How does a small protein get a grip on a surface that mixes exposed hydrophobic side chains, charged groups and open loop backbone? That was the problem at this site, where a helix near the end of the target chain lay beside several loops. The target was YwqN, a putative NAD(P)H-dependent, FMN-containing oxidoreductase from Exiguobacterium, or possibly one domain of it.

Here is the target sequence: MYTIYGSSRKGNSEWLGVRAFEGIPHVSVDLANTMIQPVEDRRHHGGFLPIGDDYRRIVEEMLEHDDIVFITPIYWYSMSTKMKLFIDRFSESLRDEDLRFRERMQGKRFHLIAVGGDDPKEKGRALVTQFDHIATFLGARLETAILAEGNAPGDVERDTVALAEIDAFREKMSKAWLITIRCG

And here is the 64-residue minibinder we started from: SKKKEKREKILKELEKYLSPAAMAGIRAAVESGMPDDELARLLAAIFAANGIKVELEDILELLQ

Every structure and every change in binding was computed, and none was measured. Each round tested a mutation on the best design so far, the incumbent. Mutations were always in the binder.

## Round 1: Val54

The bottom line on tyrosine in place of Val54 was improved predicted binding. From its loop, the valine had rested against the target's Trp177 and Leu178. Tyrosine kept those partners, reached Pro25 and Ser174, and hydrogen-bonded to Ser174, including its backbone. A ring tipped with a hydroxyl plausibly suited a hydrophobic patch with a polar edge. Nearby, Trp177 lost the binder's Ile52 but gained Leu14 and a hydrogen bond from Glu13. This variant became the incumbent.

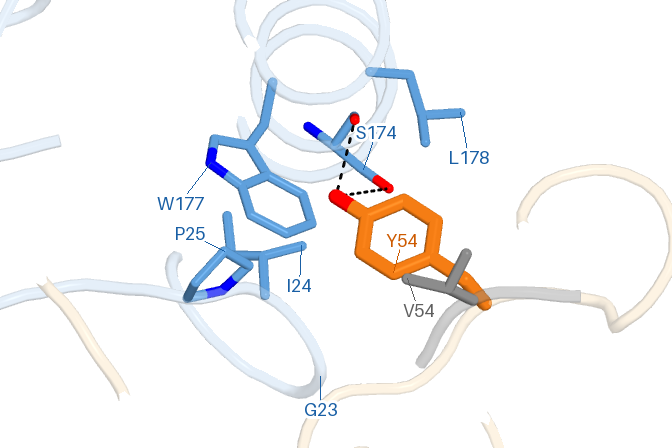
Tyrosine (orange) in place of Val54 (gray), with target residues including Pro25, Ser174, Trp177 and Leu178 in blue. The close-ups each come from a single predicted structure, whose polar contacts are dashed; the description keeps to bonds found in a majority of the models.

## Round 2: Leu62

The mutant with methionine in place of Leu62 was classed as neutral for predicted affinity. Leucine, in the binder's fourth helix, had touched the target's Leu178, Ile181 and Arg182, while methionine touched only Ile181. Those lost contacts apparently mattered little, and the incumbent stayed.

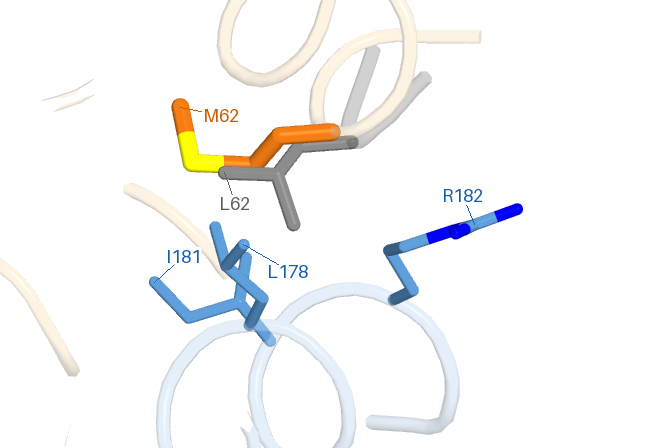
Methionine in place of Leu62, near the target's Leu178, Ile181 and Arg182.

## Round 3: Glu13

Introduced into the first helix, leucine in place of Glu13 was a setback for predicted binding. Glutamate had lain against the target's Trp177 and Ile181 while hydrogen-bonding to the tryptophan. Leucine's side chain cannot make that bond, which may explain the loss, though the variant had no reliable pose to inspect.

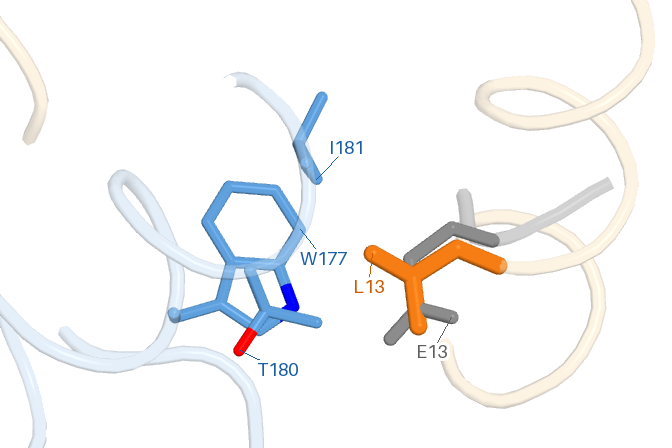
Leucine in place of Glu13, near the target's Trp177, Thr180 and Ile181.

## Round 4: Leu62

With valine in place of Leu62, the binder was expected to outbind the incumbent. Valine kept the target's Ile181 and Arg182 and gave up Leu178, so added contact was not the explanation. Perhaps a shorter side chain let the helix settle more comfortably, which the longer leucine and methionine could not. Val62 was carried forward alongside Tyr54.

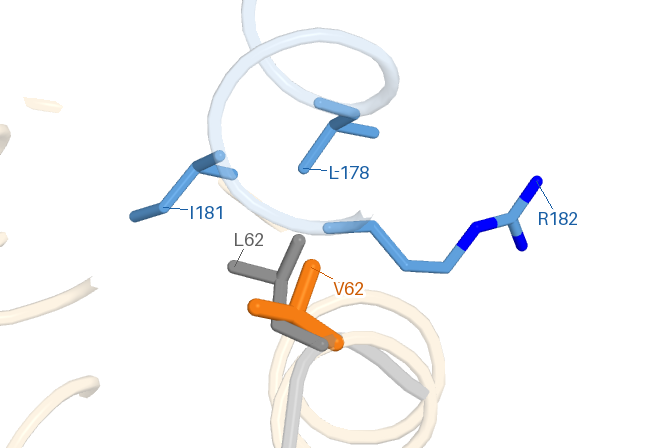
Valine in place of Leu62, near the target's Leu178, Ile181 and Arg182.

## Round 5: Ile52

With histidine in place of Ile52, modelled engagement of the target waned sharply. This loop isoleucine had leaned on the target's Pro25, a simple meeting of hydrocarbon surfaces. A flat, polar imidazole presumably fitted that space poorly, but the variant could not be placed with confidence.

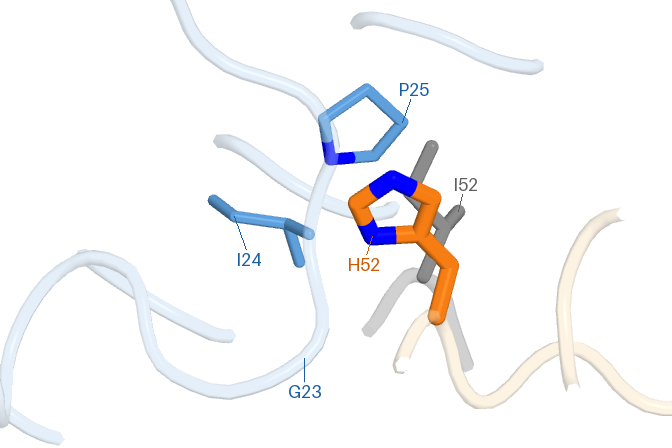
Histidine in place of Ile52, beside the target's Gly23, Ile24 and Pro25.

## Round 6: Ile52

For aspartate in place of Ile52, the verdict was much poorer predicted binding. Again no dependable pose emerged. A carboxylate is costly to strip of water, and the ring of the target's Pro25 would have offered nothing in return. Like histidine, aspartate also lacked isoleucine's shape.

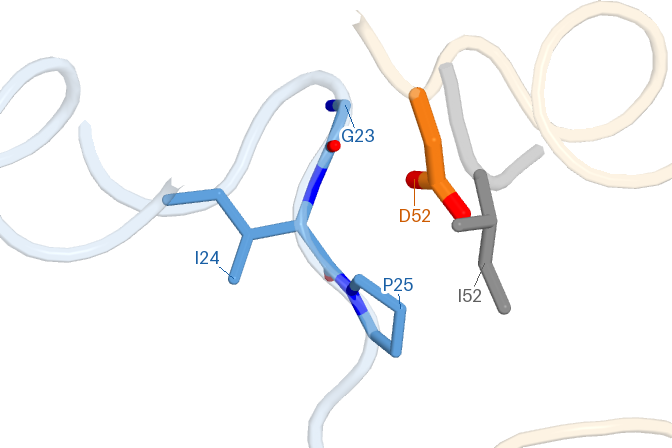
Aspartate in place of Ile52, beside the target's Gly23, Ile24 and Pro25.

## Round 7: Gly51

Lysine in place of Gly51 was classed as strongly affinity-reducing in the prediction. The glycine had only grazed the target's Gly23 and Ile24, and the variant's position was uncertain, so contacts told us little. Glycine permits backbone turns that other residues resist, and the binder's loop may have needed one.

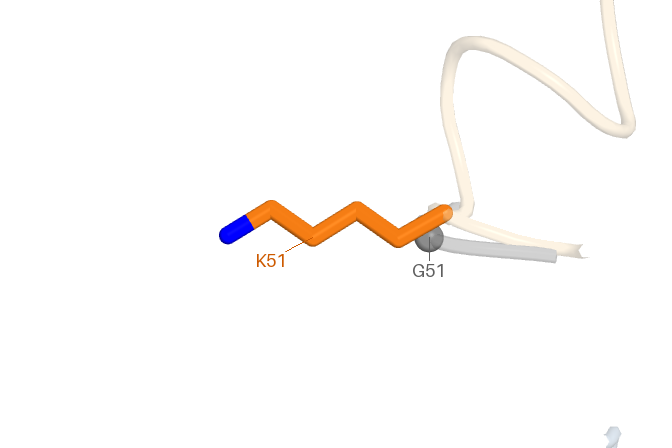
Lysine in place of Gly51, with no target residue near enough to be drawn.

## Round 8: Ile10

In the first helix, methionine in place of Ile10 was a large improvement for predicted binding. Isoleucine had reached only the target's Ile181. Methionine held on to it and extended to Cys183, in the target's tail. The binder's Lys6 and Arg7 also closed onto Cys183, and Glu13 met Thr180. A long, flexible, nonpolar side chain seems to have helped secure that tail.

There were costs: the binder's Tyr54 left Pro25, and its Glu61 lost a salt bridge to Arg182. Even so, Met10 joined Tyr54 and Val62 in the new incumbent.

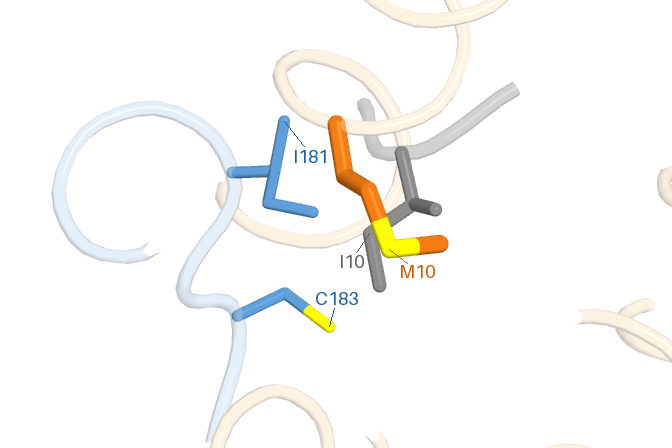
Methionine in place of Ile10, with the target's Ile181 and Cys183.

## Round 9: Leu63

Carrying serine in place of Leu63, the binder was expected to fall far short of the incumbent. Leucine had merely brushed the target's Cys183 and Gly184, and serine made no lasting contact. Yet the binder's Lys6, Arg7 and Met10 all lost Cys183, and a new salt bridge from Asp58 to the target's Arg182 did not compensate. Leucine may have supported the binder's own packing beside the tail.

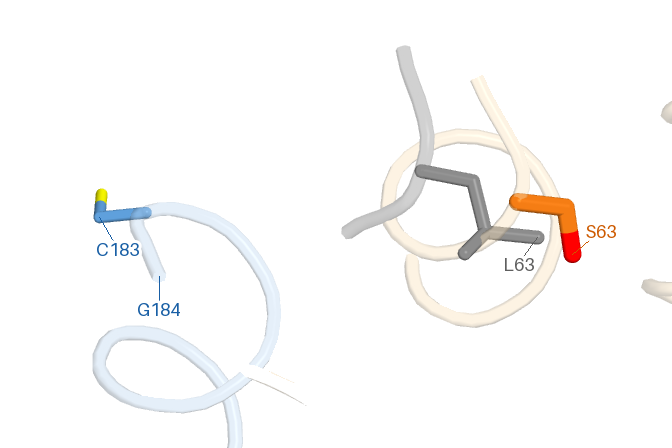
Serine in place of Leu63, near the target's Cys183 and Gly184.

## Round 10: Phe47

Predicted engagement dropped steeply with tyrosine in place of Phe47. From the third helix, phenylalanine had pressed against the target's Trp177. The mutation added only a hydroxyl, yet left no trustworthy pose. Possibly this nonpolar space had neither room nor a partner for it.

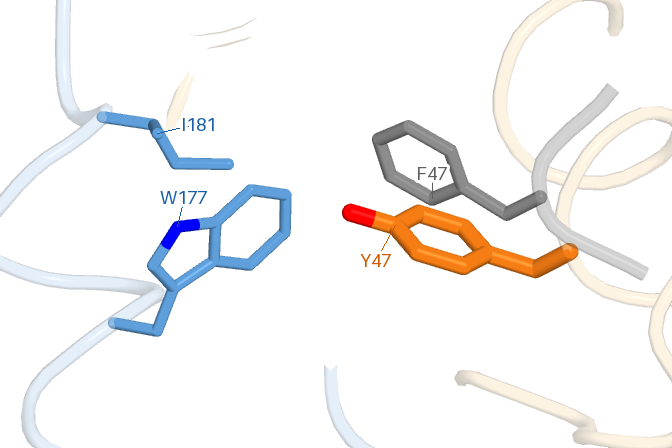
Tyrosine in place of Phe47, laid onto the earlier design's pose, with the target's Trp177 and Ile181.

## Round 11: Ile52

The bottom line on leucine in place of Ile52 was far weaker predicted binding. Leucine still met the target's Pro25 and even added Ile24, but across the interface the first helix lost Cys183. The local contacts did not explain this. Taken with histidine and aspartate, it suggested that the position needed isoleucine's particular branched shape, and that being hydrophobic was not enough.

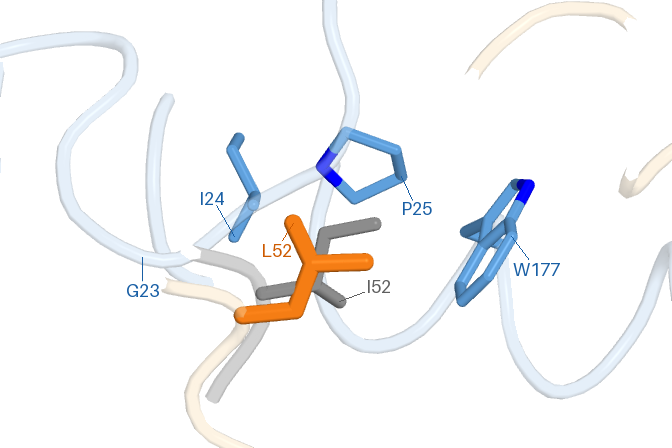
Leucine in place of Ile52, with the target's Gly23, Ile24, Pro25 and Trp177.

## Round 12: Gln64

The mutant with phenylalanine in place of Gln64 fell in the class of large predicted affinity losses. The binder's terminal glutamine had scarcely reached the target's Gly184, and the ring found no stable partner. The binder's Leu14 and Leu63 gained contact with the target's Ile181, while the first helix let go of Cys183. That looked like repacking at the tail's expense, though its cause was unclear.

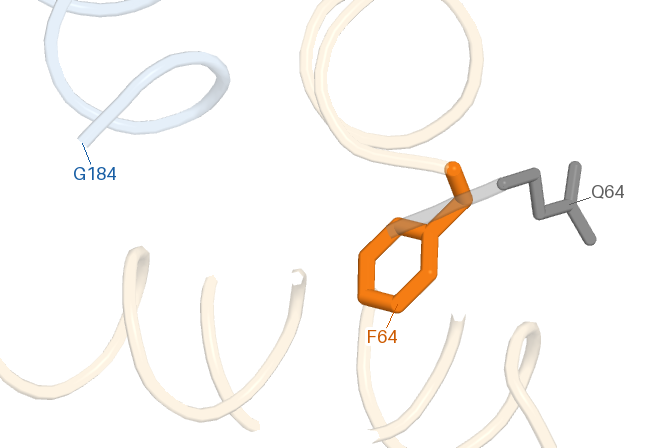
Phenylalanine in place of Gln64, near the target's Gly184.

## Round 13: Tyr17

Introducing leucine in place of Tyr17 was a severe setback for modelled binding. This first-helix tyrosine had nestled among the target's Pro25, His26, Val27, His65 and Trp177, hydrogen-bonding to His65 and the backbone of Met1. The leucine variant had no convincing pose. It gave up both ring and hydroxyl, so we could not say which mattered more.

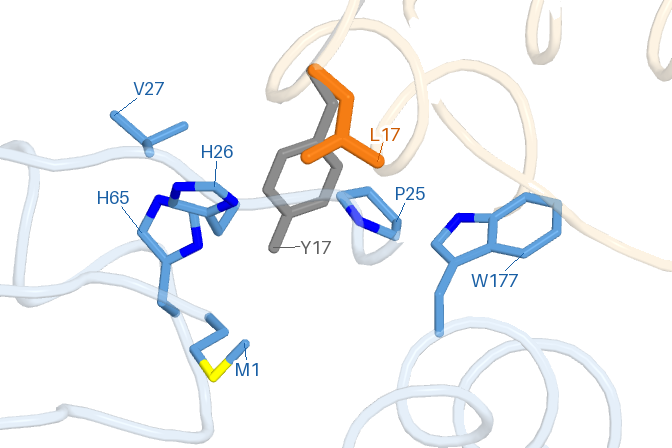
Leucine in place of Tyr17, among the target's Met1, Pro25, His26, Val27, His65 and Trp177.

## Round 14: Asp58

With threonine in place of Asp58, the binder was predicted to underperform the incumbent. Both residues touched the target's Leu178 from the fourth helix. Farther off, the binder's Lys6 and Arg7 lost Cys183, and Met10 lost Ile181. Nothing at the mutated position itself accounted for that shift.

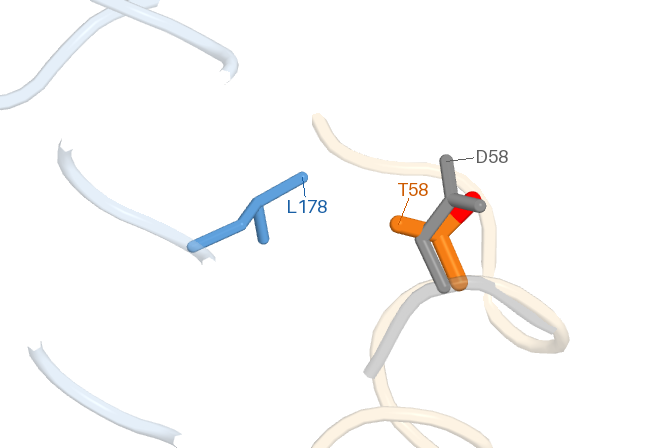
Threonine in place of Asp58, beside the target's Leu178.

## Round 15: Phe47

Computed engagement faded markedly with methionine in place of Phe47. Methionine still reached the target's Trp177, and the binder's Glu61 regained its salt bridge to Arg182, but the first helix lost Cys183. Since tyrosine had also fared badly, the position seemed to prefer a rigid ring with no polar tip.

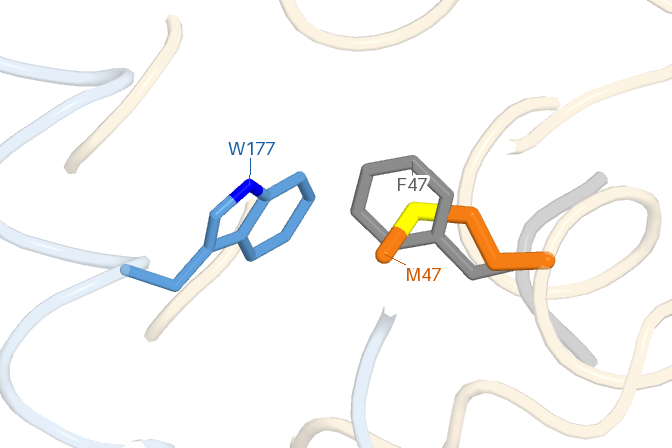
Methionine in place of Phe47, against the target's Trp177.

## Round 16: Lys53

For valine in place of Lys53, the verdict was much poorer computed binding. This loop residue kept its packing and its backbone hydrogen bond with the target's Gly23, but the salt bridge to Glu22 disappeared. The first helix also loosened around Ile181 and Cys183. The charge pair probably helped anchor the loop, something an uncharged side chain could not reproduce.

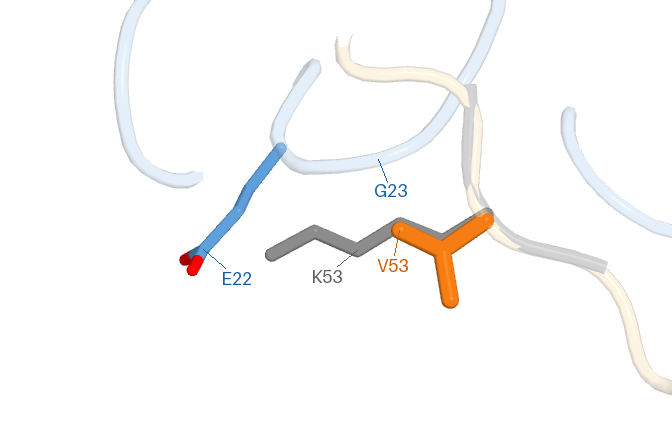
Valine in place of Lys53, with the target's Glu22 and Gly23.

## Round 17: Tyr54

Leucine in place of Tyr54 was classed as heavily reducing predicted affinity. Like the original valine, leucine lay against the target's Trp177 and Leu178 but missed Ser174. The first helix again lost contacts with Ile181 and Cys183. Both aliphatic residues thus pointed to the value of tyrosine's reach and hydrogen bonding.

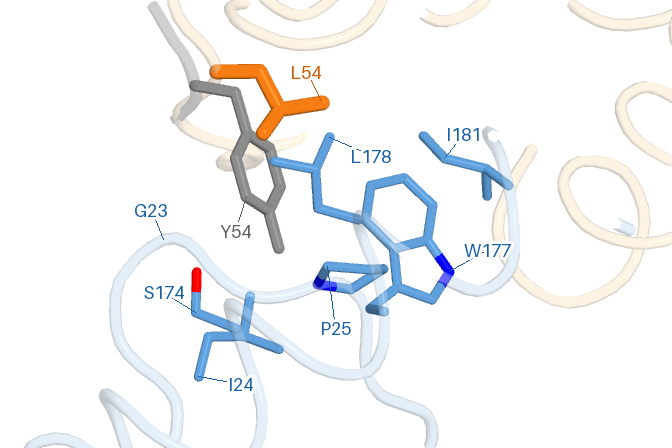
Leucine in place of Tyr54, with target residues including Ser174, Trp177 and Leu178.

## Round 18: Val62

Introduced into this incumbent, leucine in place of Val62 was a major setback for predicted binding. Both residues touched the target's Leu178, Ile181 and Arg182, but by now Val62 also made backbone hydrogen bonds with Cys183 and Gly184. Restoring leucine removed those bonds, along with the first helix's hold on Cys183. The smaller side chain apparently left room for the tail to lie against the binder's backbone.

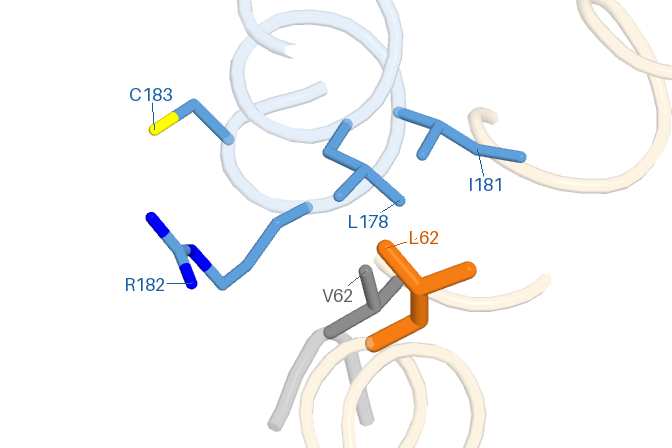
Leucine in place of Val62, with the target's Leu178, Ile181, Arg182 and Cys183.

## What the target asked for

The best design was the one from round 8, combining Met10, Tyr54 and Val62. Its interface was modelled with confidence, and its predicted binding was far better than at the start.

Here is its sequence: SKKKEKREKMLKELEKYLSPAAMAGIRAAVESGMPDDELARLLAAIFAANGIKYELEDILEVLQ

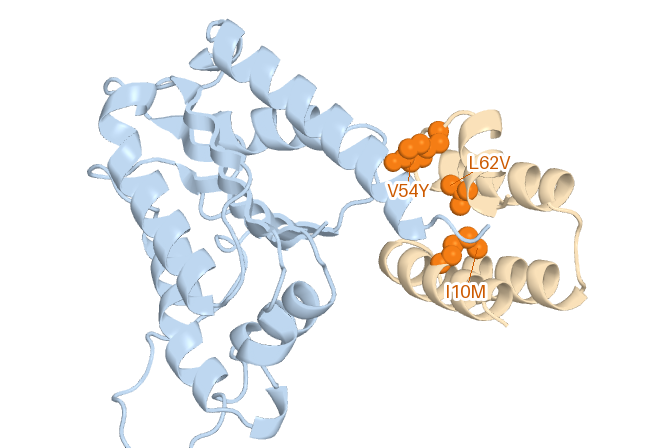
The final complex, with the target pale blue, the binder pale orange and the side chains changed from the start as orange spheres.

So what did the predictions favor? Around the target's Trp177, they favored a plain aromatic ring at binder position 47, a glutamate able to hydrogen-bond at 13, and a tyrosine at 54 that also reached Ser174. On the loop side, they favored tyrosine at 17 among Pro25, His26 and His65, isoleucine at 52 against Pro25, and a positive charge at 53 for Glu22. Toward the target's tail, they favored a long, flexible methionine at 10 and a compact valine at 62.

They argued against trading those hydrogen-bonding or charged groups for plain hydrocarbon, and against assuming that similar side chains were interchangeable at 47 or 52. They also favored leaving the binder's Gly51, Asp58, Leu63 and Gln64 alone, however modest their contacts looked. After round 8, every variant with a readable pose lost part or all of the first helix's hold on Cys183, and extra contacts elsewhere never made up the predicted loss.